Student: The target is a DUF3617 family protein from Burkholderiales.

Its sequence is: MKITPLAALAMGIVLSSGASSQDSTRTKLAERHPLVGTWRIDIPELKCFEEYEIRPDGTKSSVSGAERNESEFAISPAPGGTGVYKWTDKITKTNGKPDCSGATATRGHVAVSYVRLHSSGKKFFLCRSEDMKSCFAEVQKVK

The starting minibinder is: MTRREKLRRFARRIRESFPGIKITSDGFNFAVYADDYSRRDLFAQARYLLLDEFGSDDDPYRAEALRRFAKAI

This is the structural model for those sequences.
């Protein structure tokens, strides 16, 4: 008998939880929480940028190229790391237009990533796993 | 380390990040076959890894490599 475990070991970039029965699981933040605010990634190679507004009520706006999204998020401390948060993000609205890479979003899509806030409060890193070895973005605070 | 060696390491790290991806380079262009992976994920990882390999966001060779990778996906 062959038992073939389906393992996405080398990938952690997008992990969809599929928890469709949870409608209002989102994290409220203090108004002065370090993650609250406007955050940016410049991509001058493509004359493009990405920008996020993270709000205390657990919502986030995203801009990337022509793409305009709204999402709801939940964060929790990752089990293995001080200062690392597991970020679960659900797209609640999209204009369906392409981002800087030419990709589009799907309403209802859930993405999981891991966030490490720099001690300065002026940047954070996005990674596919809690061990922070698979990072894919560095994001700078605007305001 | 030479630019060619940096691109070779970049391609290896992409293969490690995306199991089953097929990526080749002739030193100018990439050929990328990645049916199971989203363009957004491929682009974000590629941008991050190229910044890490070349060490400077001002390097015109890095910027060109990213643009060519983006065309290939």
């Amino acid at each position: 008998m062959k038992i073939t475990p389906l393992a996405a070991l080398a990938m952690g970039i997008v992990l969809s939880s599929g928890a469709s029965s949870q409608d209002s699981t989102r994290t409220k933040l203090a108004e002065r929480h370090p993650l609250v605010g406007t955050w940016r990634i410049d991509i001058p190679e493509l004359k493009c940028f990405e920008e996020y507004e993270i709000r205390p009520d657990g919502t986030k706006s995203s801009v990337s190229g022509a793409e305009r999204n709204e999402s709801e998020f939940a964060i929790s401390p990752a089990p293995g790391g001080t200062g690392v948060y597991k970020w679960t993000d659900k797209i609640t609205k999209t204009n369906g237009k392409p981002d800087c890479s030419g990709a589009t979003a799907t309403r209802g899509h859930v993405a999981v990533s891991y966030v490490r806030l720099h001690s300065s409060g002026k940047k954070f890193f996005l990674c596919r796993s809690e061990d922070m070895k698979s990072c894919f973005a560095e994001v700078q605070k605007v305001k | 380390m030479t630019r060619r060696e940096k691109l070779r390491r970049f391609a290896r790290r992409i293969r490690e990040s995306f199991p089953g991806i097929k990526i080749t380079s002739d030193g100018f262009n990439f050929a990328v076959y990645a049916d199971d992976y989203s363009r957004r994920d491929l682009f974000a990882q590629a941008r991050y890894l190229l910044l890490d390999e070349f060490g400077s966001d001002d390097d015109p060779y890095r910027a060109e490599a990213l643009r060519r990778f983006a065309k290939a996906i």

All structures and changes in binding discussed here are computational predictions, not laboratory measurements.

What happens with D41S, in the binder's second helix?

Tutor: Predicted affinity is much lower. Binder D41 rests against target I13, and with serine there the binder has no reliable placement. The shorter, uncharged side chain may give too little support, though that contact hardly explains so large a loss. The starting design remains the template, the best so far, on which each substitution is made.

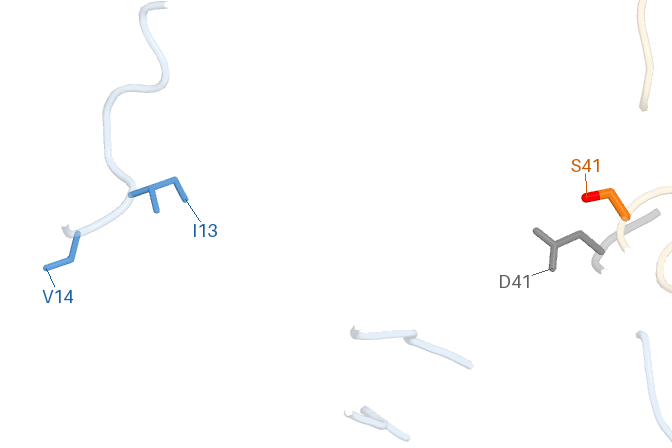
D41S beside target I13 and V14, with the old side chain in gray, the new one in orange and target residues in blue. Throughout, dashed lines are the polar contacts of just the one model drawn; the text goes by what most predictions agree on, which may be fewer bonds.

Student: What about F43R, in the same helix?

Tutor: It lowers predicted affinity sharply. The binder's phenylalanine sits against target I43, L46 and S101, whereas the arginine design finds no convincing way to dock. A charged group is probably a poor match for this largely nonpolar patch.

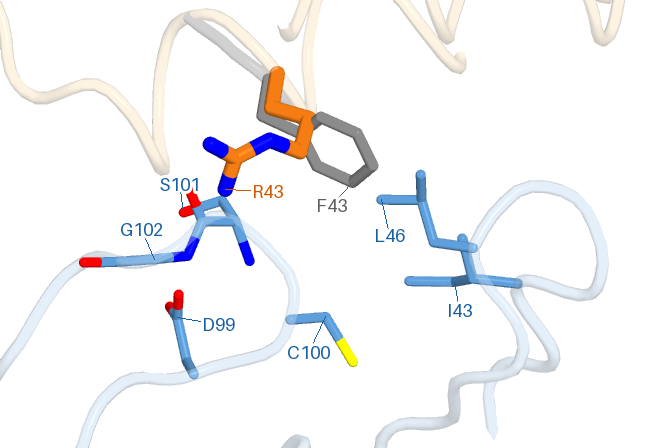
F43R laid onto the template's pose, near target I43, L46 and S101.

Student: And D58I, in a binder loop?

Tutor: Predicted affinity is essentially unchanged. The binder shifts, but neither aspartate nor isoleucine keeps a lasting contact with the target. The template stays as it is.

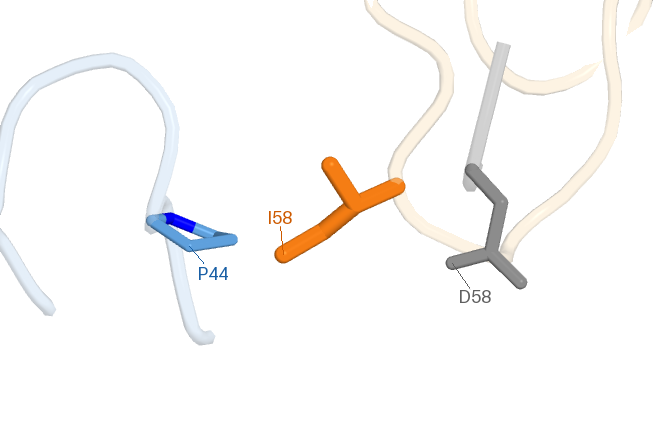
D58I, shown with target P44.

Student: How does R62Y fare, in the third helix?

Tutor: This design has far lower predicted affinity. Binder R62 lies against target E45 and forms a salt bridge with it. Tyrosine has no positive charge to pair with the glutamate, which may be why the binding mode becomes uncertain.

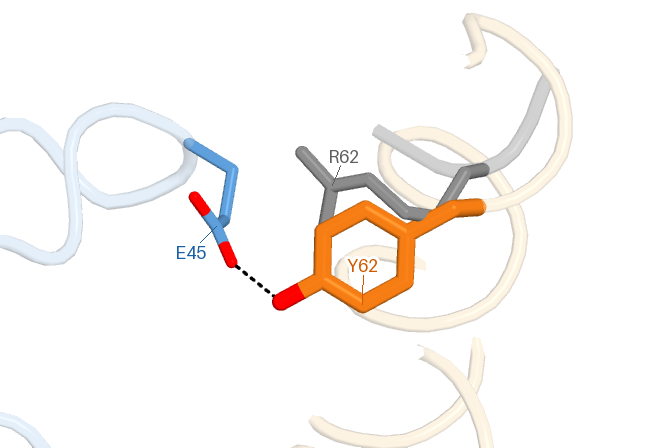
R62Y next to target E45.

Student: Back in the second helix, what does Y48K do?

Tutor: Predicted affinity falls a long way. The binder's tyrosine covers target C135, F136 and A137, where a loop runs into a strand. With lysine, no dependable complex emerges. A flexible, charged chain seems a poor replacement for the broad face of a ring.

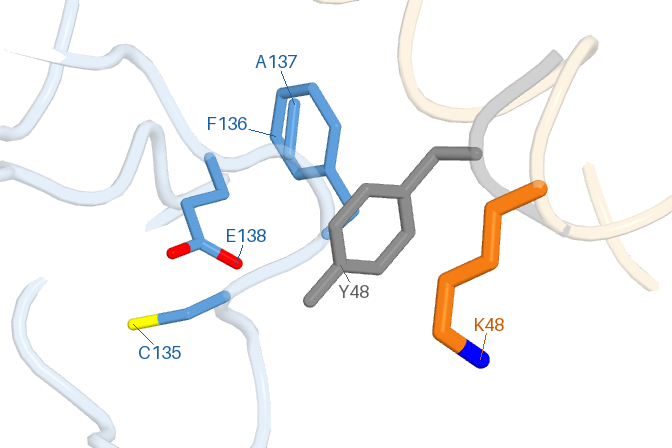
Y48K alongside target C135, F136 and A137.

Student: And R39L, also in that helix?

Tutor: Much lower predicted affinity again. Binder R39 hydrogen-bonds to the backbone of target S101 and lies along the loop from S101 to A103. Leucine's side chain cannot donate a hydrogen bond, a plausible reason that this design has no well-defined position on the target.

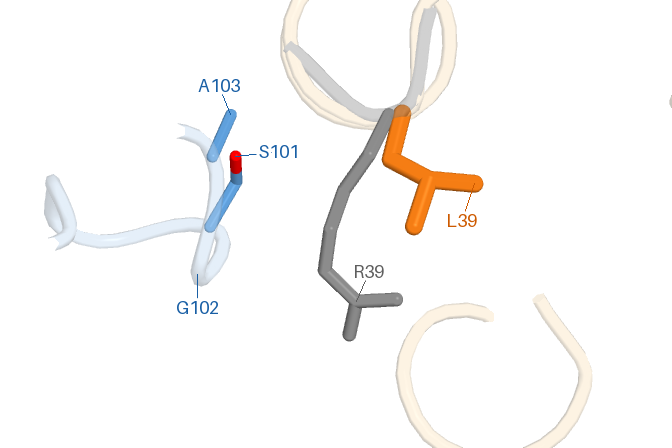
R39L overlaid on the template's pose, with target S101, G102 and A103.

Student: What if binder position 43 takes another aromatic residue, with F43Y?

Tutor: Predicted affinity is far lower. Tyrosine adds only a hydroxyl, yet the fit against target I43, L46 and S101 gives way to an uncertain placement. Together with F43R, this suggests that the site tolerates extra polarity or length poorly.

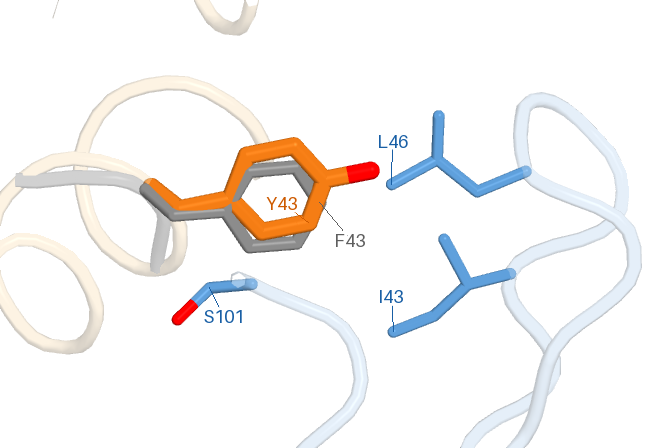
F43Y superimposed on the template's pose, beside target I43, L46 and S101.

Student: What comes of R40H, in the second helix?

Tutor: It brings a large drop in predicted affinity. Binder R40 forms salt bridges with target E67 and D99 and touches A103, while the histidine design does not dock reliably. Histidine is shorter and mostly neutral at physiological pH, so it probably cannot serve those acidic partners.

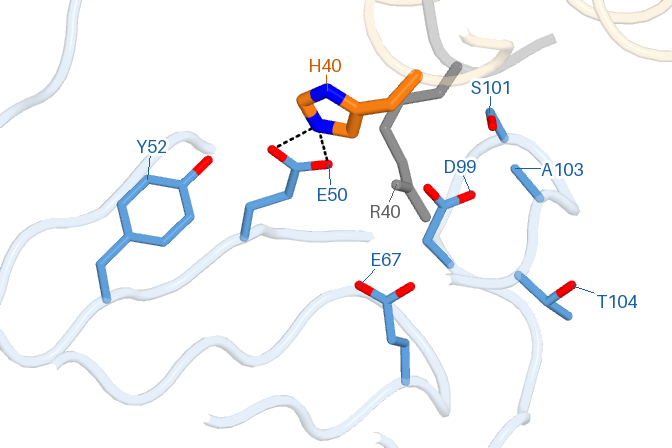
R40H among target residues including E67, D99 and A103.

Student: How about F18Y, in the loop after the first helix?

Tutor: Predicted affinity is lower. Binder F18 has no persistent contact, and tyrosine only grazes target R128. The binder moves, and its R47 gains a salt bridge with target E45, so the contacts do not account for the loss.

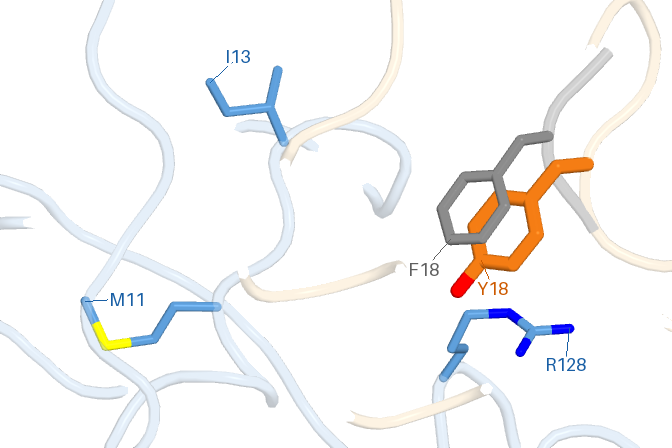
F18Y with target M11, I13 and R128.

Student: What does L66I do, in the third helix?

Tutor: Predicted affinity is much higher, and this design becomes the template. Both leucine and isoleucine lean on target E45, but the binder settles differently. Binder R62 gives up its packing and salt bridge with that glutamate, and binder R47 forms a salt bridge with it instead. Isoleucine branches closer to the backbone, and that change of shape may favor the new arrangement. The new bridge alone is unlikely to be the explanation, since F18Y produces it too.

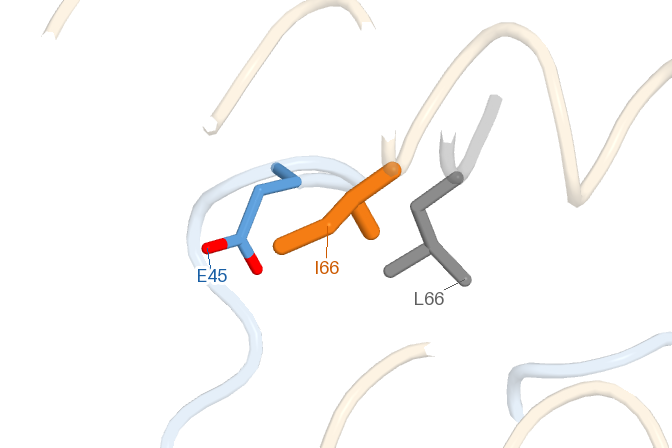
L66I against target E45.

Student: With I66 carried forward, what does D58I do now?

Tutor: This time predicted affinity is lower. As before, the binder shifts and neither residue at this loop position stays in touch with the target, so the contacts offer no explanation. A substitution that is neutral in one template can be costly in another.

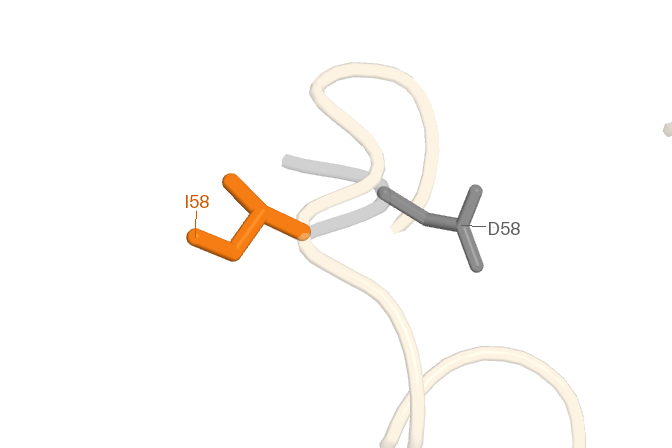
D58I, with no target residue near enough to be drawn.

Student: And R47H, in the second helix?

Tutor: That makes predicted affinity much lower. Binder R47 hydrogen-bonds to the backbone of target D42, rests on I43 and pairs with E45. Histidine retains only the contact with target I43, and binder R39 also loses touch with target A103. Arginine's reach and charge appear to matter here.

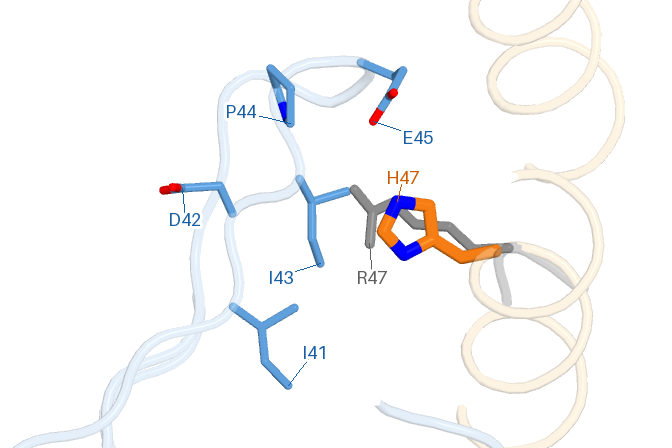
R47H facing target D42, I43 and E45.

Student: What happens with S17A, in the first helix?

Tutor: Predicted affinity stays about level. In the template, binder S17 hydrogen-bonds to target R128, which alanine merely brushes. Meanwhile binder A70 comes up against target L46. Either the hydrogen bond contributes little or the new contact offsets its loss. The template keeps its serine.

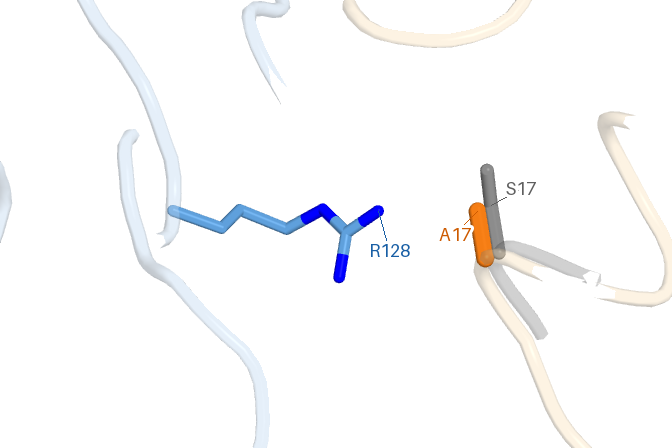
S17A near target R128.

Student: And a larger residue there, S17Y?

Tutor: The result is lower predicted affinity. Tyrosine trades the serine's hydrogen bond for packing against target R128 and S134 and a hydrogen bond to the backbone of K133. Those contacts do not explain the decline, and they show that a busier interface need not be a better one.

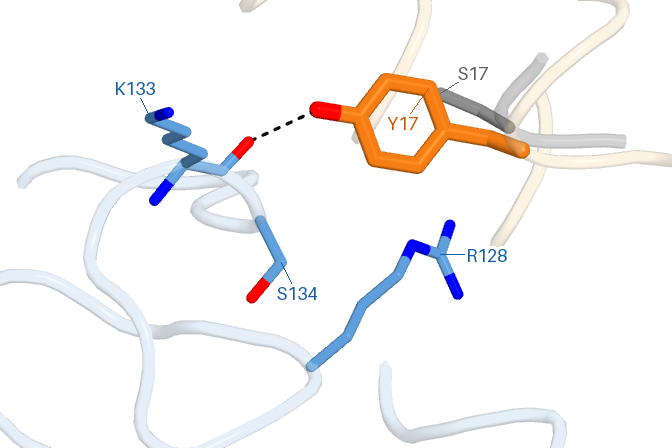
S17Y with target R128, K133 and S134.

Student: What about A70L, in the third helix?

Tutor: Predicted affinity is higher. Alanine scarcely reaches target L46, whereas leucine nestles against both L46 and S101. Nearby, binder A63 gains contact with target E45, and binder R67 hydrogen-bonds to that glutamate's backbone. The larger nonpolar side chain probably fills out the patch that binder F43 also uses. The template now carries L66I and A70L.

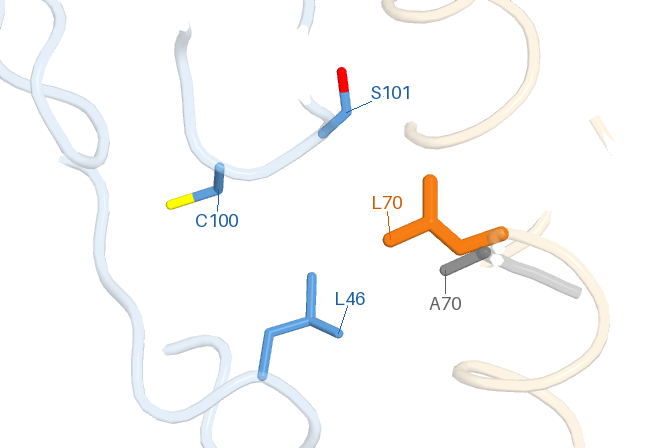
A70L beside target L46, C100 and S101.

Student: On that template, how does R39S fare?

Tutor: It gives far lower predicted affinity. Binder R39 lies along target S101 and G102 and hydrogen-bonds to the S101 backbone, while serine holds no stable contact. The binder shifts, and its Q45 comes away from target F136. Since leucine also does poorly here, the position seems to need both length and a hydrogen-bond donor.

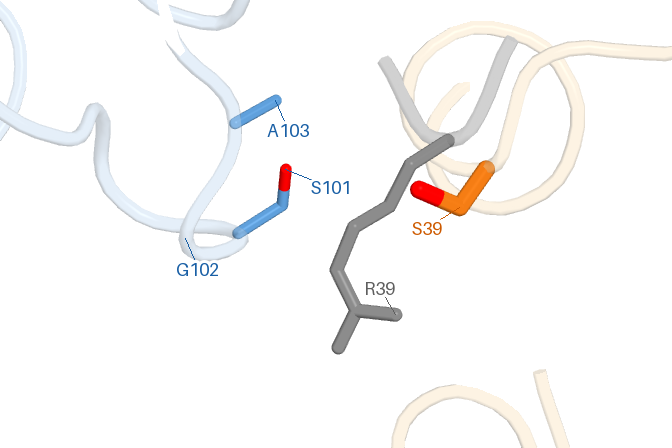
R39S by target S101, G102 and A103.

Student: And Y37S, in the loop before the second helix?

Tutor: Predicted affinity drops steeply. Binder Y37 makes only glancing contact with target K2, yet the serine design cannot be placed with any certainty. So faint a contact does not explain this. The ring might help shape the binder's own loop, but that is conjecture.

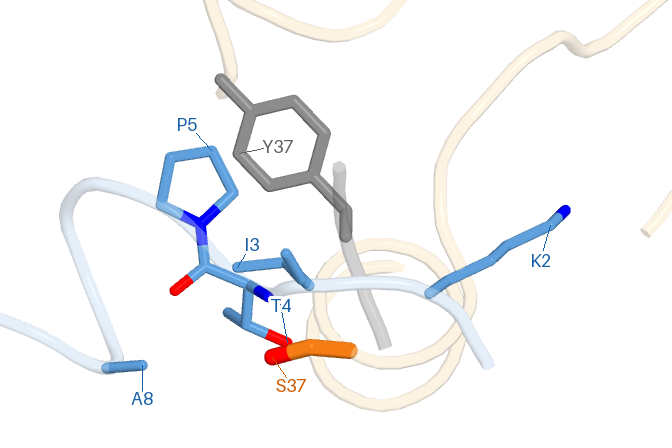
Y37S laid onto the template's pose, near target K2, I3 and T4.

Student: What does Y48Q do?

Tutor: Predicted affinity ends up much lower. Glutamine keeps none of the tyrosine's hold on target C135, F136 and A137. As the binder moves, its R40 loses contact with target A103 and a hydrogen bond to the T104 backbone, and its Q45 loses the hydrogen bond to target R128. Taken with Y48K, this suggests that the ring helps seat the whole helix.

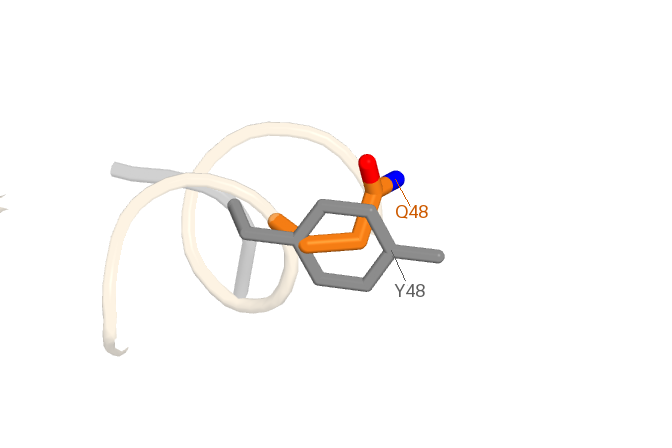
Y48Q with the old binder laid onto the new pose, and no target residue close enough to be drawn.

Student: What about R47H with binder L70 in place?

Tutor: Once more, predicted affinity is far lower. Histidine still touches target I43 but lacks the hydrogen bond to the D42 backbone and the salt bridge with E45. The added packing from the third helix apparently cannot make up for those polar contacts.

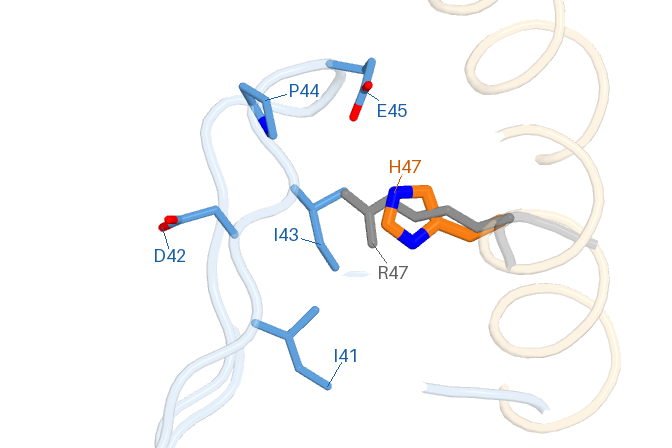
R47H alongside target D42, I43 and E45.

Student: Which design comes out best overall?

Tutor: The one carrying L66I and A70L. Its predicted affinity is much higher than the starting design's, and its interface is modelled with confidence.

Its sequence is: MTRREKLRRFARRIRESFPGIKITSDGFNFAVYADDYSRRDLFAQARYLLLDEFGSDDDPYRAEAIRRFLKAI

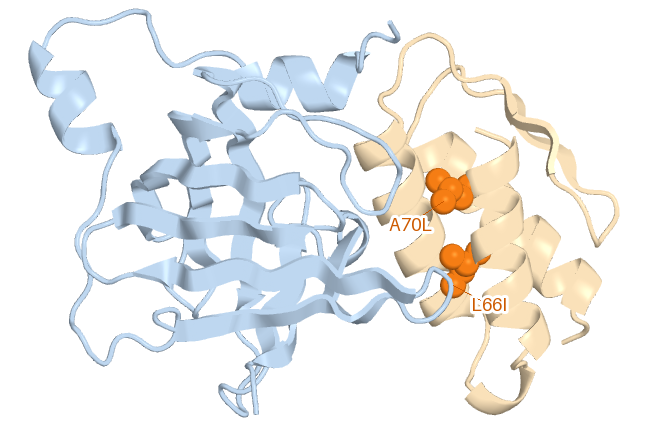
The whole final complex, with the target in pale blue, the binder in pale orange and the side chains from L66I and A70L as orange spheres.

Student: So what does this target want from a binder?

Tutor: The predictions favor a second helix that combines long, positively charged side chains with aromatic rings. Binder R39 reaches the backbone of target S101, binder R40 pairs with target E67 and D99, and binder R47 engages target E45 and the D42 backbone. Binder F43 suits the patch around target L46 and S101, and binder Y48 covers target C135 to A137. Binder Q45 adds hydrogen bonds to target R128 and the C135 backbone, though no substitution tests it.

On the third helix, they favor nonpolar side chains of a particular shape: isoleucine over leucine at binder position 66, against target E45, and leucine over alanine at 70, against target L46 and S101.

They argue against shortening the second helix's interface arginines, putting arginine or even tyrosine at binder position 43, swapping the ring at 48 for a flexible polar chain, or introducing tyrosine at 17 or 18. Binder R62 matters in the starting design and is untested after the rearrangement. Binder Y37, D41 and D58 are also best kept, since changing a residue with little or no target contact can still lower predicted affinity.